Researcher: This site on a tetratricopeptide repeat protein from Nostocales mixes oily and aromatic side chains with charged ones. How does a small helical binder cover the first kind without burying the second unpaired?

Target: MRNRILSILLLTLSLTTTPQLVFAQNSVQQLFKQGETAESVGNNSQAETIWRKVLQVEPNNGKAYNNLGNALRRQGKLPEALAAHQKALQLNPNDAEAYVGIGNVLNAQGKQEEALASHKKAIQLNPNLASAYNGLGIALRSKKKLNEAITAFQKAIQIDPNYTRTYINLGLIFKDQ

Starting binder: VDFKALQIDDDDDDDVIALLEAVLEAQGEGAPDALRRLLRVMEENRPTDPALQRLIRKFRARL

Predicted starting complex, target first:
């Protein structure tokens, strides 16, 4: 009896893989590519629309919530950006990218101590995340802790030498000195 | 230049260079020192991105 039940369960699992499920997964891959393209050309309104479409298909996609939060932040929609990143944390409390996103929103709000704490948490969860050190550097610079900001930006570049945004942030500090 | 309004997250070579030049030119008297310090950091980290490599060459030519 047990072997029959297992065989029926395995057969029903095999039969429930439908073209609609395969098609939906391929559509999400296409939407991800479209969202990334919209981001790369600075069309944050289109990026927001695309990430919301991903979330209609995959409502528990933490990466899509983080991407939505980034698009919202770049449009200045800071409360909604924060809510999107917090949703990513609800789905995965150890999402280091979500803590970077929250820290970036807090930086944009001028809440530098809270931004520092959020970026430090991201670093604790993933010490090789260049964006976390870049965000930490921004918060430190806003507090006029310029030497500490340089150290954080240098760590971001050590992790990712192609991280163009950090070179811009270093240029801004060097002009202030 | 309002850097919060700028969307510096693509690999467009012209946009990145124009932004870095605007940052360094806005400094006035300190721009050559800031450019030398930034160039040193870029060269020490040896970026492989062709846009950054081109930027290094342009910054060398200005010094």
């Amino acid at each position: 009896m047990r072997n029959r039940i297992l065989s029926i369960l395995l057969l029903t699992l095999s039969l429930t893989t439908t073209p609609q499920l395969v098609f939906a997964q391929n559509s999400v891959q296409q939407l991800f590519k479209q969202g990334e393209t919209a981001e790369s050309v600075g069309n944050n309104s289109q990026a927001e629309t695309i990430w919301r479409k991903v979330l209609q298909v995959e409502p528990n996609n933490g990466k899509a919530y983080n991407n939505l939060g980034n698009a919202l932040r770049r449009q200045g929609k800071l409360p909604e950006a924060l809510a999107a990143h917090q949703k990513a944390l609800q789905l995965n409390p150890n999402d280091a990218e979500a803590y970077v996103g929250i820290g970036n929103v807090l930086n944009a709000q001028g809440k530098q101590e809270e931004a520092l704490a959020s970026h430090k948490k991201a670093i604790q969860l993933n010490p090789n995340l260049a964006s976390a050190y870049n965000g930490l550097g921004i918060a430190l610079r806003s507090k006029k802790k310029l030497n500490e900001a340089i150290t954080a930006f240098q760590k971001a570049i050590q992790i990712d030498p192609n991280y163009t945004r950090t070179y811009i942030n270093l240029g801004l500090i060097f002009k202030d000195q | 230049v309002d850097f919060k309004a700028l969307q510096i997250d693509d690999d467009d070579d012209d946009d990145v260079i124009a932004l870095l030049e605007a940052v360094l030119e806005a400094q006035g008297e300190g721009a050559p020192d800031a450019l030398r310090r930034l160039l040193r950091v870029m060269e020490e980290n040896r970026p492989t991105d062709p846009a950054l490599q081109r930027l290094i060459r342009k910054f060398r030519a200005r010094l």

Modeller: Every structure and binding change here is computed, not measured. Each step mutates the binder and is compared with the working design, the best one so far.

Researcher: Binder Arg37 lies against target Phe174 and hydrogen-bonds to Gln177, while binder Leu52 meets target Asn162, Thr164 and Tyr167. Quick sanity check on R37F+L52P: gain, loss, or wash?

Modeller: A predicted loss, with no reliable pose. Proline may disrupt the binder's fourth helix, but the mutations' effects can't be separated.

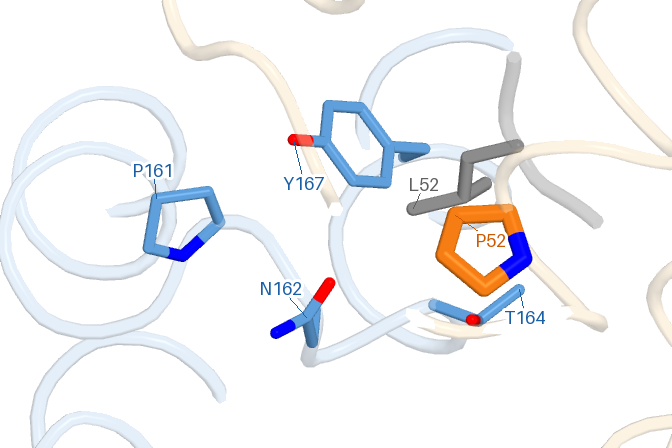
L52P near target Asn162, Thr164 and Tyr167, with the old side chain gray, the new one orange and target residues blue. Only one of the repeated predictions is pictured each time, with dashes for its possible hydrogen bonds; only those that persist from model to model count as bonds in the text.

Researcher: Binder Leu19 touches target Ile168, and binder Leu38 covers target Tyr167, Gly171 and Phe174. Could L19Y+L38Q cost some grip?

Modeller: Yes, the modelled grip loosens sharply, and the pose is uncertain. Either a bulky ring or a polar amide could upset this nonpolar packing.

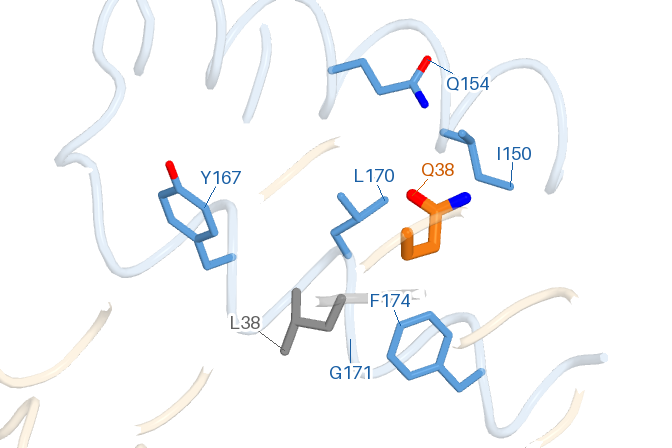
L38Q near target Tyr167, Gly171 and Phe174.

Researcher: Met42, in the binder's third helix, rests on target Tyr167. How's binding affected by M42W?

Modeller: Very negatively, in the prediction. No dependable pose emerges, but tryptophan may be too large and rigid for methionine's space.

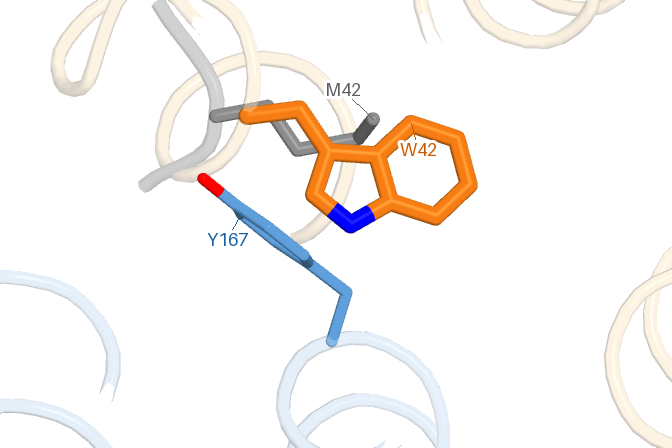
M42W beside target Tyr167.

Researcher: Val23, in the binder's second helix, grazes target Leu172 and Lys175. Is V23T worth synthesizing for tighter binding?

Modeller: Probably not; predicted binding looks unchanged. The similarly shaped threonine grazes the same pair. New contacts elsewhere, including a salt bridge from binder Asp11 to target Arg74, bring no clear benefit.

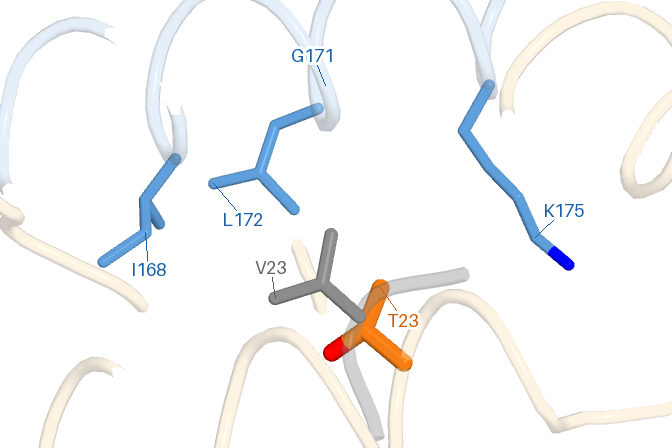
V23T near target Leu172 and Lys175.

Researcher: Gln7, in the binder's first helix, has no consistent target partner. Would Q7M be worth keeping?

Modeller: Not especially; computed binding barely changes. Methionine only brushes target Asn107, probably burying too little surface to matter.

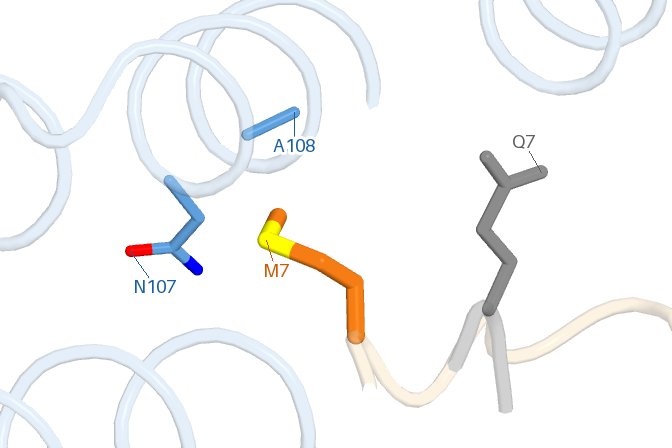
Q7M near target Asn107 and Ala108, with the old binder laid onto the new pose.

Researcher: Binder Leu38 still covers target Tyr167, Gly171 and Phe174, and binder Leu52 meets target Asn162, Thr164 and Tyr167. L38W+L52H: gain, loss, or wash?

Modeller: A large predicted loss, without a trustworthy pose. Either ring might crowd a space that suits leucine.

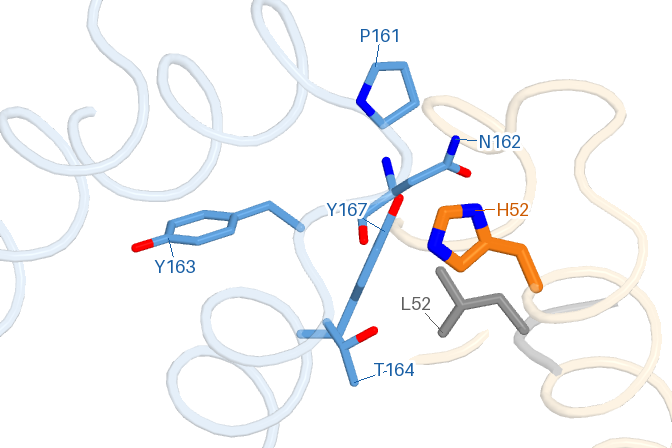
L52H near target Asn162, Thr164 and Tyr167, with the variant laid onto the earlier design's pose.

Researcher: Gln27, in the binder's second helix, leans on target Lys175. Could Q27F weaken the hold?

Modeller: No, the predicted hold tightens greatly, and this becomes the working design. Phe27 contacts target Gly171 as well as Lys175. Glycine has no side chain, so it plausibly leaves room for a ring to lie against the helix and lysine's hydrocarbon stem. The pose shifts too: binder Phe3 reaches target Lys175 and binder Leu20 reaches target Thr164, while binder Leu52 leaves target Tyr167.

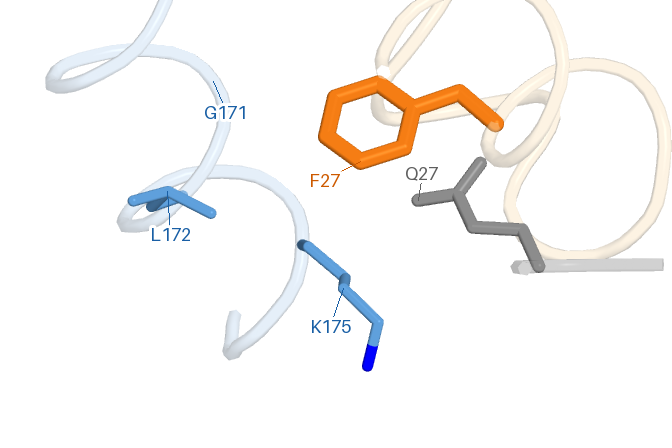
Q27F near target Gly171, Leu172 and Lys175, with the old binder laid onto the new pose.

Researcher: In the binder's acidic loop, Asp9 forms a salt bridge with target Arg73 and touches Asn104, while Asp15 skims target Val41. What does D9E+D15Q do to binding?

Modeller: Little, by prediction. Glu9 pairs with target Arg74, and both touches Arg165 and makes a backbone hydrogen bond with it. Gln15 hydrogen-bonds to target Val41's backbone. Binder Asp10 loses its Arg74 bridge, so this looks like an exchange of partners.

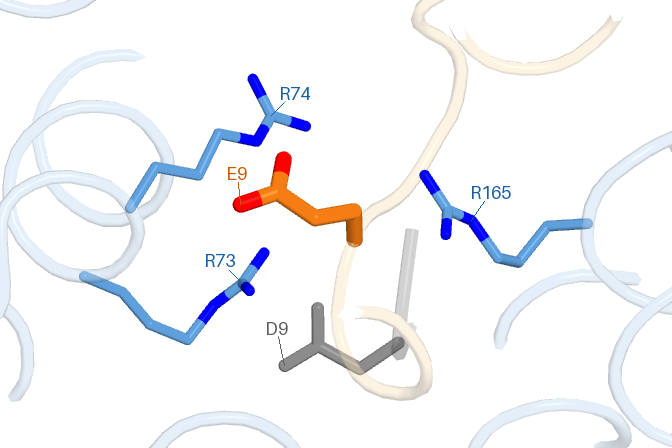
D9E near target Arg73, Arg74 and Arg165, with the old binder laid onto the new pose.

Researcher: Arg46, in the loop after the binder's third helix, only just reaches target Pro161. Is R46M worth making?

Modeller: No, it is predicted to bind far worse. Met46 settles against target Tyr167, but binder Asp9 and Asp10 lose their bridges to target Arg73. Why such a light contact matters so much is unclear.

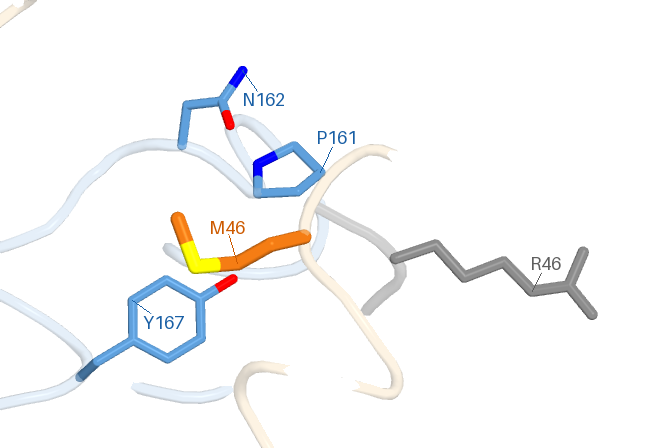
R46M near target Pro161, Asn162 and Tyr167.

Researcher: Asn45, in the binder's third helix, sits against target Ile157. If N45A were adopted, would it be worth keeping?

Modeller: No, modelled binding declines. Alanine only grazes target Ile157, Pro161 and Tyr167, and may be too short to pack well in this design.

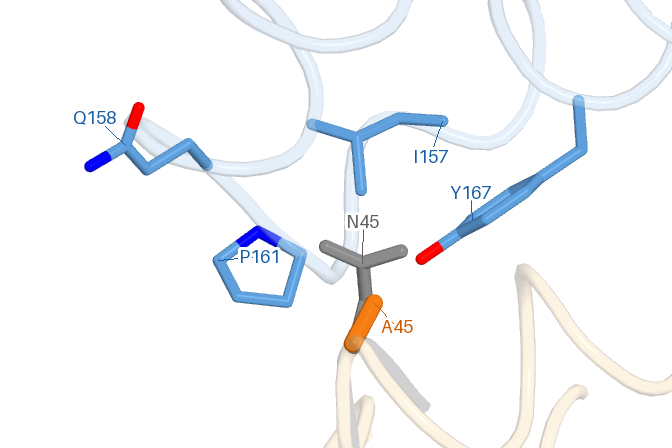
N45A near target Ile157, Pro161 and Tyr167.

Researcher: Binder Arg37 contacts target Phe174 and hydrogen-bonds to Gln177. Quick check on R37L: gain, loss, or wash?

Modeller: A predicted wash. Leucine keeps the Phe174 contact without the hydrogen bond, suggesting that the bond is dispensable.

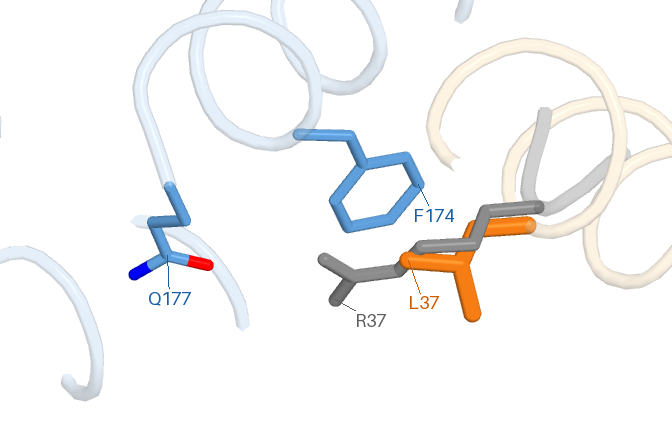
R37L beside target Phe174 and Gln177.

Researcher: Binder Met42 still rests on target Tyr167. Could M42R cost some grip?

Modeller: Yes, the computed grip loosens severely, with no credible pose. Since tryptophan also fares badly, this spot probably favors a side chain both uncharged and slim.

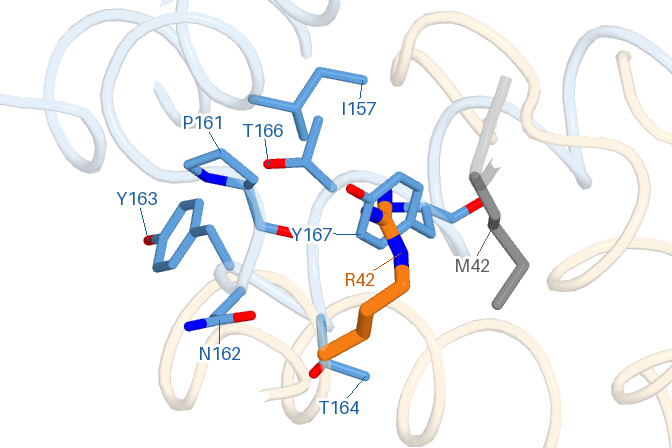
M42R near target Ile157, Thr164 and Tyr167, with the variant laid onto the earlier design's pose.

Researcher: Asp11, in the binder's loop, touches target Tyr163 and Arg165. Val16, in its second helix, touches target Thr164 and Arg165. How's binding affected by D11N+V16Q?

Modeller: Positively, in the prediction, so both join Phe27 in the working design. Asn11 lies against target Arg74 and makes a backbone hydrogen bond with Arg165, while Gln16 keeps valine's partners. Binder Gln7 gains target Arg141 and Leu172, although binder Asp9 and Asp10 lose bridges to target Arg73 and Arg74, respectively. Neutral amides may help this crowded acidic region settle, but neither mutation can be credited alone.

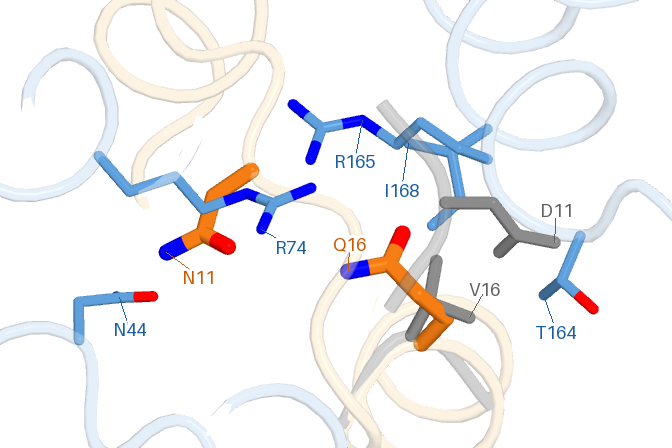
D11N+V16Q near target Arg74, Thr164 and Arg165, with the old binder laid onto the new pose.

Researcher: Binder Asp13, in that loop, sits against target Gly42. Is D13E worth synthesizing?

Modeller: Probably not; modelled binding stays level. Glutamate reaches target Glu39 and forms a salt bridge with Arg74. The nearby like charge, or exposure to water, may offset that attraction.

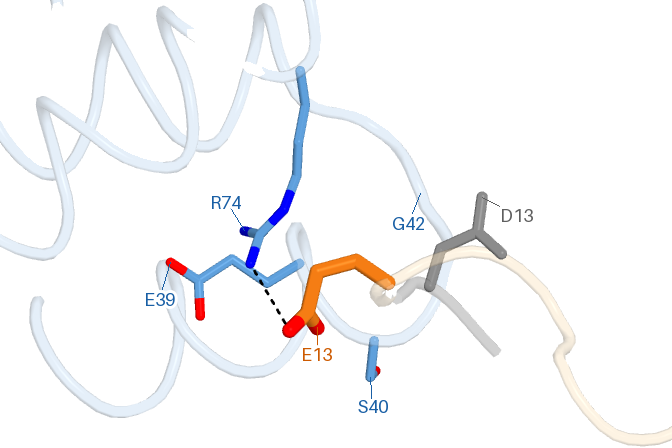
D13E near target Glu39, Gly42 and Arg74.

Researcher: Leu38, in the binder's third helix, spans target Tyr167, Gly171 and Phe174. Would L38K be worth keeping?

Modeller: No, predicted binding falls steeply, and no convincing pose remains. Burying a charge between those rings is probably costly. The paired mutations to glutamine and tryptophan also fit a need for a moderately sized nonpolar residue, but only lysine isolates the position.

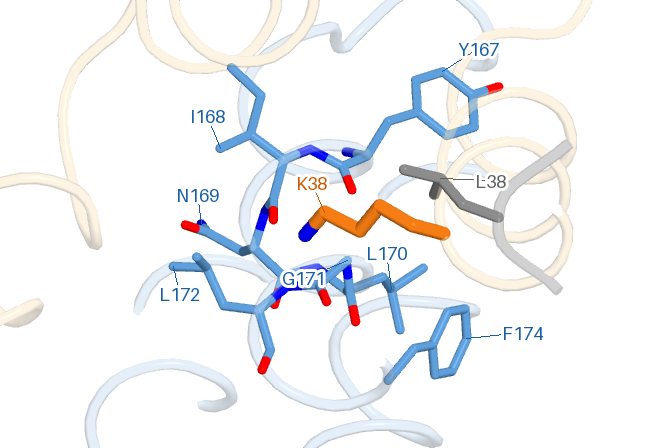
L38K near target Tyr167, Gly171 and Phe174, with the variant laid onto the earlier design's pose.

Researcher: Binder Asp12 forms a salt bridge with target Arg74, and binder Asn45 touches target Ile157. D12N+N45A: gain, loss, or wash?

Modeller: A computed wash. Asn12 lies against target Gly42 and Arg74 without the bridge, while binder Ala45 and Leu52 contact target Tyr167. N45A alone lowers predicted binding in the earlier design, so either D12N or the changed background may compensate.

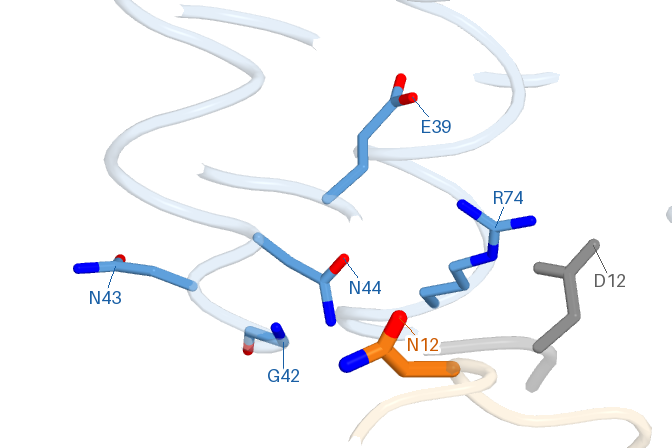
D12N near target Gly42 and Arg74, with the old binder laid onto the new pose.

Researcher: Which design comes out best?

Modeller: The one carrying D11N+V16Q+Q27F. It is predicted to bind far better than the start, with a confidently modelled interface.

Final binder: VDFKALQIDDNDDDDQIALLEAVLEAFGEGAPDALRRLLRVMEENRPTDPALQRLIRKFRARL

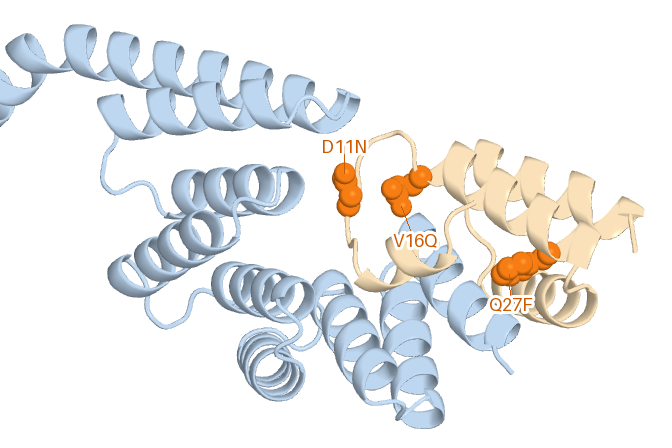
The whole final complex, with the target pale blue, the binder pale orange and side chains that differ from the start as orange spheres.

Researcher: So what does this target want from a binder?

Modeller: The predictions favor nonpolar cover along the target helix from Thr164 to Lys175. That means binder Leu38 against target Tyr167, Gly171 and Phe174, a slim Met42 against Tyr167, and an aromatic ring at binder position 27 over target Gly171 and Lys175. Binder Phe3, Leu19, Leu20 and Val41 extend that cover, though none is tested alone.

At the polar edges, they favor Asn11 and Gln16 together near target Arg74 and Arg165, and keeping binder Arg46 and probably Asn45. Binder position 37 accepts arginine or leucine. They argue against charge at binder positions 38 and 42, a bulky ring at 42, and relying on extra loop salt bridges for predicted affinity.